Side-chain edits in a minibinder against a DUF4325 domain-containing protein

A lone tryptophan, set in a helix, was the most distinctive residue of the site on the target, a DUF4325 domain-containing protein from the Terrabacteria group. The site also included a strand edge and several aliphatic and basic side chains. All structures were modelled, and every binding outcome was a prediction drawn from them, not a measurement.

Target sequence: MSNNEIKINIYNEVGGSAAVSDTDGQKVFEKINKALKAGNSVLLDFVNIDMVISAFLNTAVGQLYKENYSVEFLRSNVKTTNMKKDDWDILATVLKRAKEYYQNPEYREKLDEALKEELDNG

Starting 65-residue binder: MFKVDLYNPEYPDIILDNRIASNSIDEIIEIVKELGDDARVRSVRGDDPDEAEELKLRLMEILGQ

This is the structural model for those sequences.
């Protein structure tokens, strides 16, 4: 199968060098999801991005685990480029948590119970 | 043009590989060294498959893979 690769320039989408808002994350997520549903692959380009936080990444890419895509499909069809080391480390943690949360209902229940216990006891 | 896909060995099943796309082998090596222990090579592609395979083996050696 031949598909086009859609490059999403994060700087252009967030309007600057800081990828820090849920609103911008949702905008990027919707572009990714639209491209995938059209049969294209996606390259997320972080050139000129100086700051990334987990809230942005969870909204932009973590939400993909809520969609009906396999992990292999996402790995083959969504890639990043020009990410700084620290930002890539944040991304790895965000995606690990998102995968565990959305694709393991038993794990989600255990996390919800643990959080409730912490709040009740503290 | 080379396209190098890297994964994080602590999280080998995460969905987003890090891609380096460059015509410069020196630039690719510099970026890979900066990532260090947080990166492993998944694939290298290029216009010449023999050059791509040679670069892959070289990057794997740099990363201790």
């Amino acid at each position: 199968m031949s598909n086009n690769e859609i490059k999403i320039n994060i700087y252009n989408e967030v309007g600057g060098s800081a990828a820090v808002s849920d609103t911008d994350g949702q905008k990027v997520f919707e572009k990714i999801n639209k491209a995938l549903k059209a049969g294209n692959s996606v390259l997320l380009d972080f050139v000129n991005i100086d700051m990334v936080i987990s809230a942005f990444l969870n909204t932009a890419v973590g939400q993909l685990y809520k969609e009906n895509y396999s992990v292999e499909f996402l790995r083959s069809n969504v890639k990043t480029t020009n990410m700084k080391k620290d930002d890539w480390d944040i991304l790895a943690t965000v995606l690990k948590r998102a995968k565990e949360y959305y694709q393991n209902p038993e794990y989600r229940e255990k996390l919800d119970e643990a959080l409730k216990e912490e709040l009740d006891n503290g | 043009m080379f396209k190098v896909d890297l994964y994080n060995p602590e999280y080998p099943d995460i969905i987003l590989d890090n891609r380096i796309a460059s015509n410069s082998i020196d630039e690719i090596i510099e970026i890979v060294k900066e990532l260090g222990d947080d990166a492993r090579v998944r694939s290298v592609r290029g216009d010449d498959p023999d050059e791509a395979e040679e670069l892959k083996l070289r990057l794997m050696e740099i990363l201790g893979q």

Each round edited the current lead, initially the starting binder. Edited residues belonged to the binder, and their contact partners to the target.

Round 1 made Y11S in a binder loop, where Tyr11 lay against target Ala92. Neither variant nor lead emerged as the better predicted binder, and the lead stayed. Serine only grazed Ala92, suggesting that the ring had contributed little there.

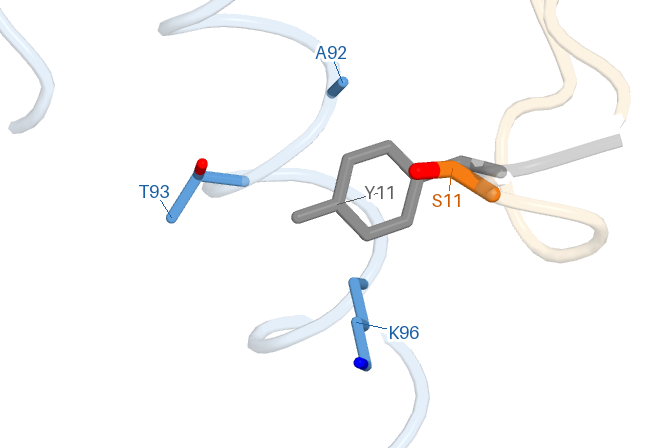
Y11S near Ala92, Thr93 and Lys96, with the old side chain gray, the new one orange and target residues blue. In every panel, a dashed line is a polar contact in that particular model; a bond that most other predictions lack is treated as absent in the text.

Round 2 combined I14L+R19Y+L35Y. Ile14 touched Ala92 and Leu35 touched Lys85, while Arg19 paired with Glu5, lay near Lys79 and hydrogen-bonded to Thr80 and Thr81. Predicted binding roughly equalled that of the current lead, which was retained. Leu14 added Leu95 and Lys96, and Tyr35 reached Met83 and Trp88. Tyr19 traded the salt bridge for packing on Leu43 but kept the hydrogen bonds, so gains and losses may have cancelled.

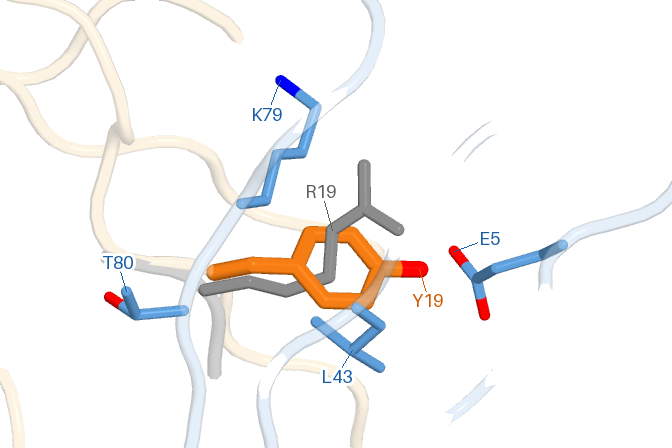
R19Y with target Glu5, Leu43, Lys79 and Thr80.

Round 3 made Y7H+Y11V+R19P. Tyr7 skimmed Trp88, Tyr11 met Ala92, and Arg19 bonded backbone to backbone with Thr80. As a result, predicted affinity fell sharply, and the edits were dropped. No reliable pose was obtained. Proline lacks an amide hydrogen and could have broken the strand pairing that arginine and tyrosine both supported, although it was not tested alone.

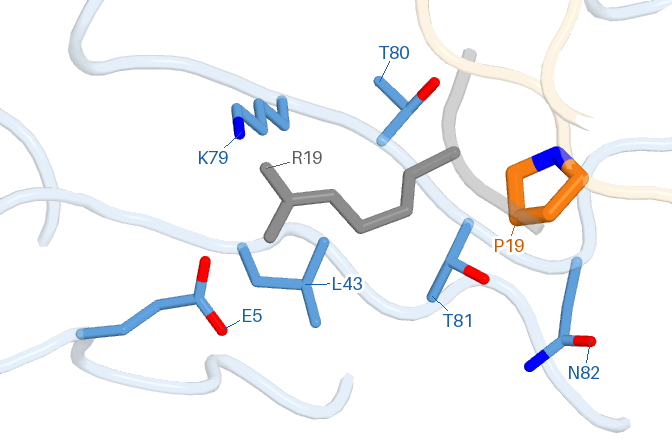
R19P with target Glu5, Lys79, Thr80 and Thr81.

Round 4 introduced Y11Q+D13N+L16P+A39E. Leu16 nestled among Val61, Val78, Thr80, Leu91 and Leu95, and Tyr11 touched Ala92. Asp13 brushed Tyr65, Val71 and Lys99, and Ala39 brushed Trp88. The variant greatly reduced predicted binding and was discarded. Its placement was uncertain, but proline may have distorted the loop, or glutamate may have put a charge against the tryptophan.

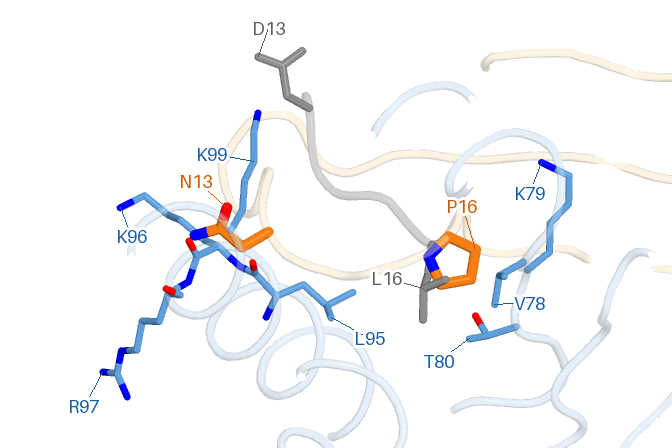
L16P and D13N near target Val78, Thr80, Leu95 and Lys99, with the variant laid onto the earlier design's pose.

Round 5 made N8L+I14E+L16A. Asn8, on the first strand, touched Trp88, Ile14 touched Ala92, and Leu16 occupied the hydrophobic pocket. With these edits, binding was predicted to improve, and the variant became the lead. Leu8 offered Trp88 a nonpolar surface, and Glu14 formed a hydrogen bond with Tyr65 and a salt bridge with Lys99. Ala16 lay on Leu91 and Ala92, its backbone bonded to Trp88, on which binder Leu6 and Leu35 now also packed. The smaller residue may have let the loop resettle, but credit could not be divided.

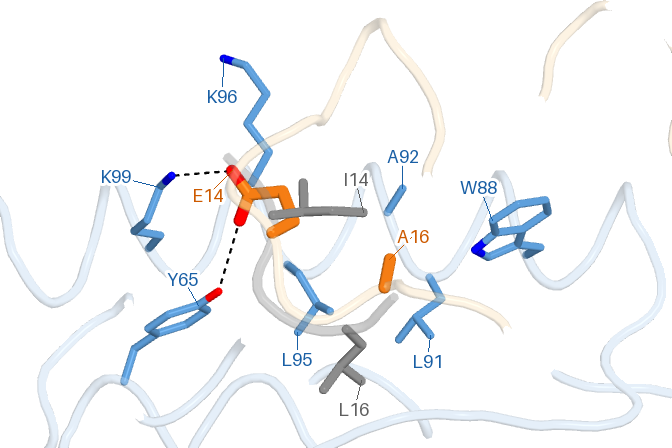
L16A and I14E with target Tyr65, Trp88, Leu91 and Lys99.

Round 6 made N18Y on the second strand, where asparagine touched only Trp88. Modelling suggested better binding, and the edit was carried forward. Tyrosine spread across Thr81, Asn82, Met83 and Trp88 and hydrogen-bonded to the backbone of Asn82 and Met83. Its reach probably brought a polar tip to a target loop that asparagine had missed.

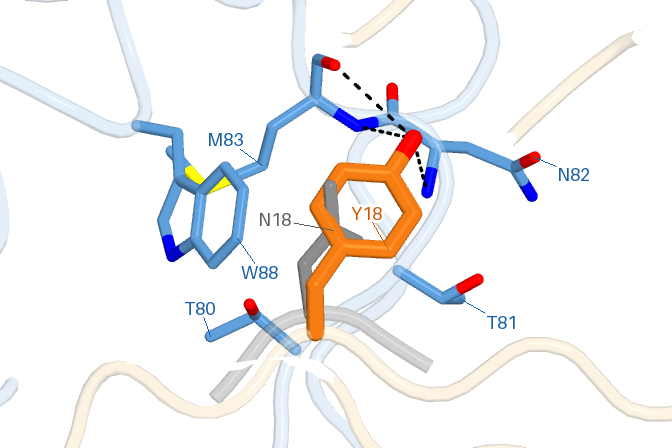
N18Y with target Thr81, Asn82, Met83 and Trp88.

Round 7 paired L8W+D38A. Leu8 rested on Trp88, and Asp38 formed a salt bridge with Lys85 while lying near the like-charged Asp89. Of the two designs, the current lead was the better predicted binder and remained. Trp8 touched Lys85 and Trp88, but Ala38 made no lasting contact. The lost ion pair, the added bulk or both could have been responsible.

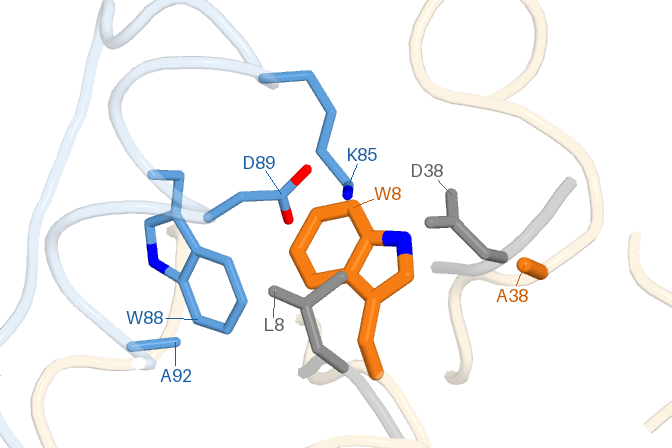
L8W and D38A with target Lys85, Trp88 and Asp89.

Round 8 made L6V+L8Y, replacing two leucines that lay on Trp88. Predicted binding was far poorer than that of the lead, and both leucines stayed. Tyr8 still met Trp88, but the shorter Val6 did not, and binder Tyr11 and Glu14 lost their bonds to Thr93 and Lys99. A poorer fit around the tryptophan may have displaced the adjoining binder loop.

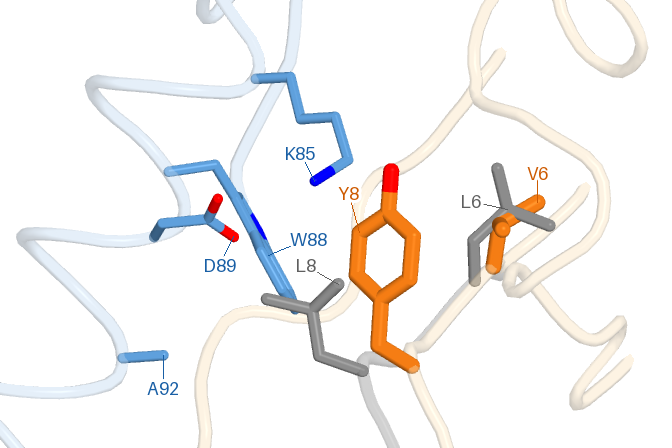
L8Y and L6V with target Lys85, Trp88, Asp89 and Ala92.

Round 9 combined L6M+A16H+Y18D. Leu6 touched Trp88, Ala16 met Trp88 and Ala92, and Tyr18 spanned the Asn82–Met83 loop. Predicted affinity decreased, and the variant was set aside. Met6 and His16 both packed on Trp88, while Asp18 bonded to Thr80 and no longer reached Asn82 or Met83. That loss was a plausible cause, though histidine's bulk may have contributed.

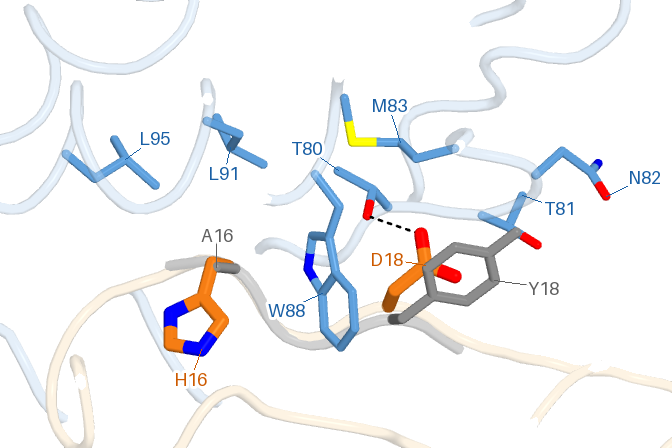
Y18D and A16H with target Thr80, Asn82, Met83, Trp88 and Leu91.

Round 10 made P12E+Y18N+I25V. Pro12 grazed Arg75, Tyr18 held its two loop hydrogen bonds, and helical Ile25 had no regular partner. The edits reduced modelled binding and were not kept. Glu12 and Val25 were as peripheral as their predecessors, whereas Asn18 retained only Trp88. Mirroring round 6, this pointed to the shortened side chain at position 18.

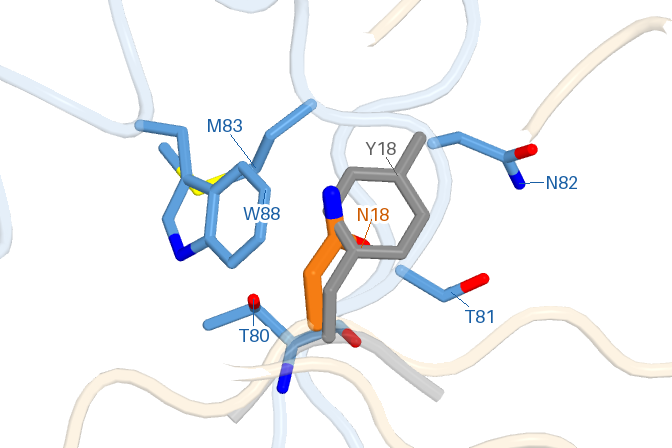
Y18N with target Thr81, Asn82, Met83 and Trp88.

Round 11 introduced E14I+I15F. Glu14 touched Leu95 and Lys96 and paired with Lys99, and Ile15 sat among Val61, Tyr65, Leu74, Val78 and Leu95. Binding was expected to improve, and this variant took the lead. Phe15 kept those pocket partners and added Leu64 and Arg75. Ile14 gave up the salt bridge, packed on Ala92, Leu95 and Lys96, and bonded to Arg75 through its backbone. Fuller occupation of the pocket was a likely explanation, although the edits were not separated.

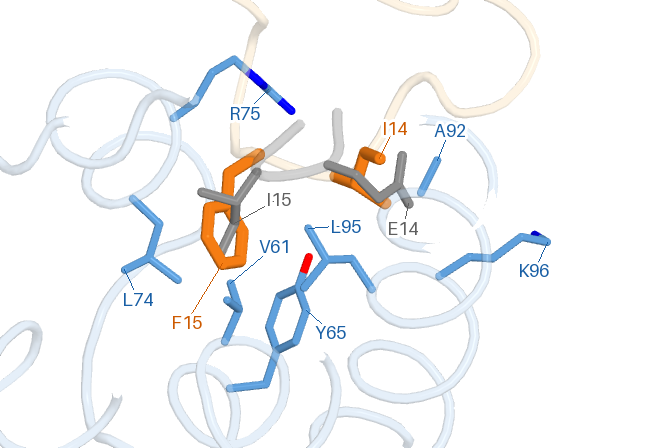
I15F and E14I with target Val61, Tyr65, Leu74, Arg75 and Leu95.

Round 12 made L6Y+L8E+E34W. Leu8 rested on Trp88, Leu6 now only skimmed it, and Glu34 lay at the fringe of Lys85. Modelling suggested much poorer binding, leaving the lead unchanged. With no trustworthy pose, the cause stayed open. Glutamate would have been ill suited to the nonpolar face of Trp88, and the new rings may have caused crowding.

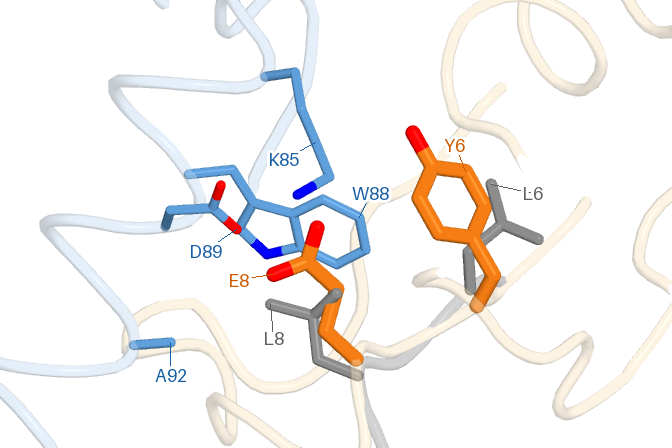
L8E and L6Y near target Lys85, Trp88 and Asp89, with the variant laid onto the earlier design's pose.

Round 13 combined P12E+I14E+N23D+I31R. Pro12 and Ile14 made backbone hydrogen bonds to Arg75, and Ile14 also touched Ala92, Leu95 and Lys96. Asn23 and helical Ile31 had no consistent partners. Of the two designs, the variant was the better predicted binder and became the lead. Glu14 regained Tyr65 and Lys99, and Arg31 hydrogen-bonded to Thr81 and Asn82, while Glu12 only brushed Arg75 and Asp23 stayed clear. The new polar links may have helped. Since swaps in both directions at position 14 had accompanied gains, glutamate itself could not be credited.

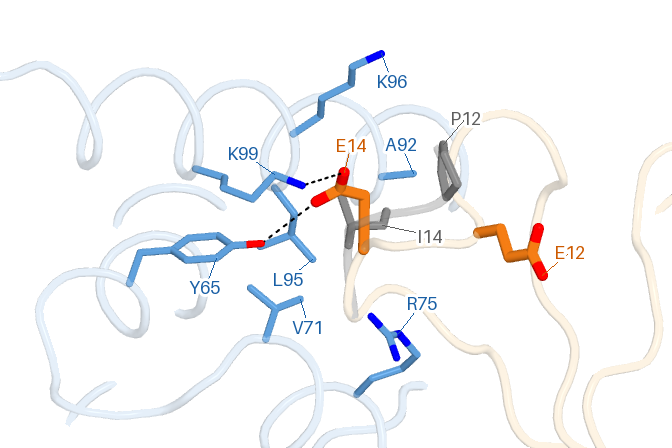
I14E and P12E with target Tyr65, Arg75, Lys96 and Lys99.

Round 14 made Y18Q+S24D+A39T. Tyr18 bridged the Asn82–Met83 loop and Trp88, Ser24 lay outside the interface, and Ala39, on the third strand, touched Trp88. Predicted binding was about level with that of the lead, which stood. Thr39 kept the Trp88 contact, and Asp24 found no partner. Gln18 preserved both hydrogen bonds to the loop backbone, suggesting that length and a polar tip mattered more than an aromatic ring.

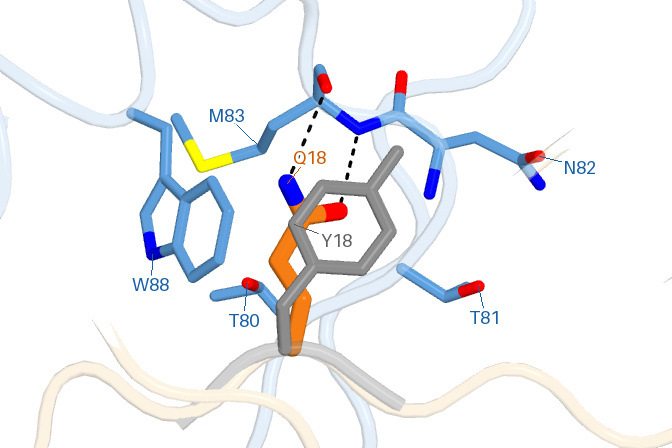
Y18Q with target Thr80, Asn82, Met83 and Trp88.

Round 15 tried Y18Q+I25V+A39T, with Tyr18 and Ala39 placed as before and Ile25 away from the target. Predicted affinity held, and the lead was kept. Gln18 and Thr39 repeated their contacts, Val25 made none, and binder Leu6 settled against Trp88. Glutamine again appeared to substitute adequately for tyrosine.

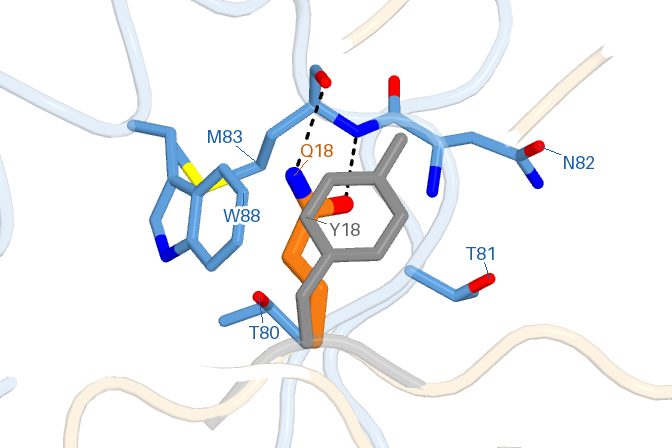
Y18Q beside target Thr81, Asn82, Met83 and Trp88.

Round 16 made P9A+Y18Q+A39T, replacing the same two Trp88 neighbours and a loop proline with no stable target contact. The variant improved predicted binding and was adopted. Gln18 still bonded to Asn82 and Met83, Thr39 and binder Leu6 lay on Trp88, and binder Ala16 gained Leu91. Comparison with the preceding two rounds pointed to P9A, but Ala9 had no partner, so its contacts did not explain the gain. It may have relaxed the loop.

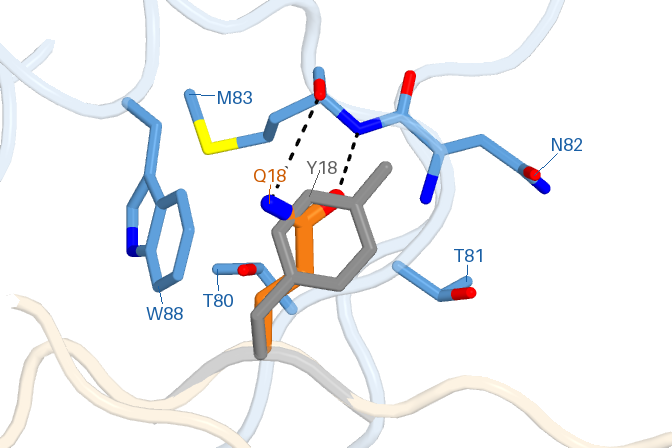
Y18Q among target Thr80, Asn82, Met83 and Trp88.

The round 16 design was the best overall, with a confidently modelled interface and far better predicted binding than the start.

Final binder: MFKVDLYLAEYEDEFADQRIASDSIDEIIERVKELGDDTRVRSVRGDDPDEAEELKLRLMEILGQ

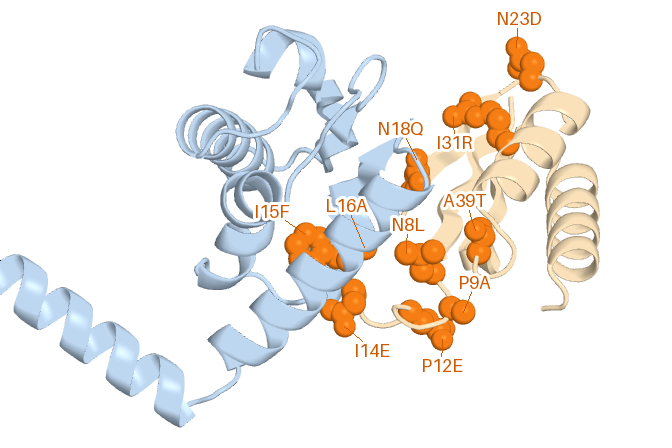
The final complex, with the target pale blue, the binder pale orange and side chains that differ from the start shown as orange spheres.

The predictions favored surrounding target Trp88 with modest, largely nonpolar side chains: binder Leu6, Leu8 and Leu35, with alanine at 16 and alanine or threonine at 39. They favored a large hydrophobe, binder Phe15, in the pocket lined by Val61, Leu64, Tyr65, Leu74, Val78 and Leu95. Binder position 18 did best with tyrosine or glutamine, both long enough to hydrogen-bond to the backbone of Asn82 and Met83, while positions 17 and 19 paired with the strand edge at Thr80. Around the rim, the best model matched binder Asp5 and Asp17 to Lys79, Glu14 to Lys99, Asp38 to Lys85 and Arg19 to Glu5, although positions 14 and 19 also tolerated uncharged residues.

The predictions disfavored short polar residues at binder position 18. Largely on the evidence of combined edits, they also argued against proline at 16 or 19, aromatic or acidic residues at 8, replacement of Leu6 and removal of the charge at 38.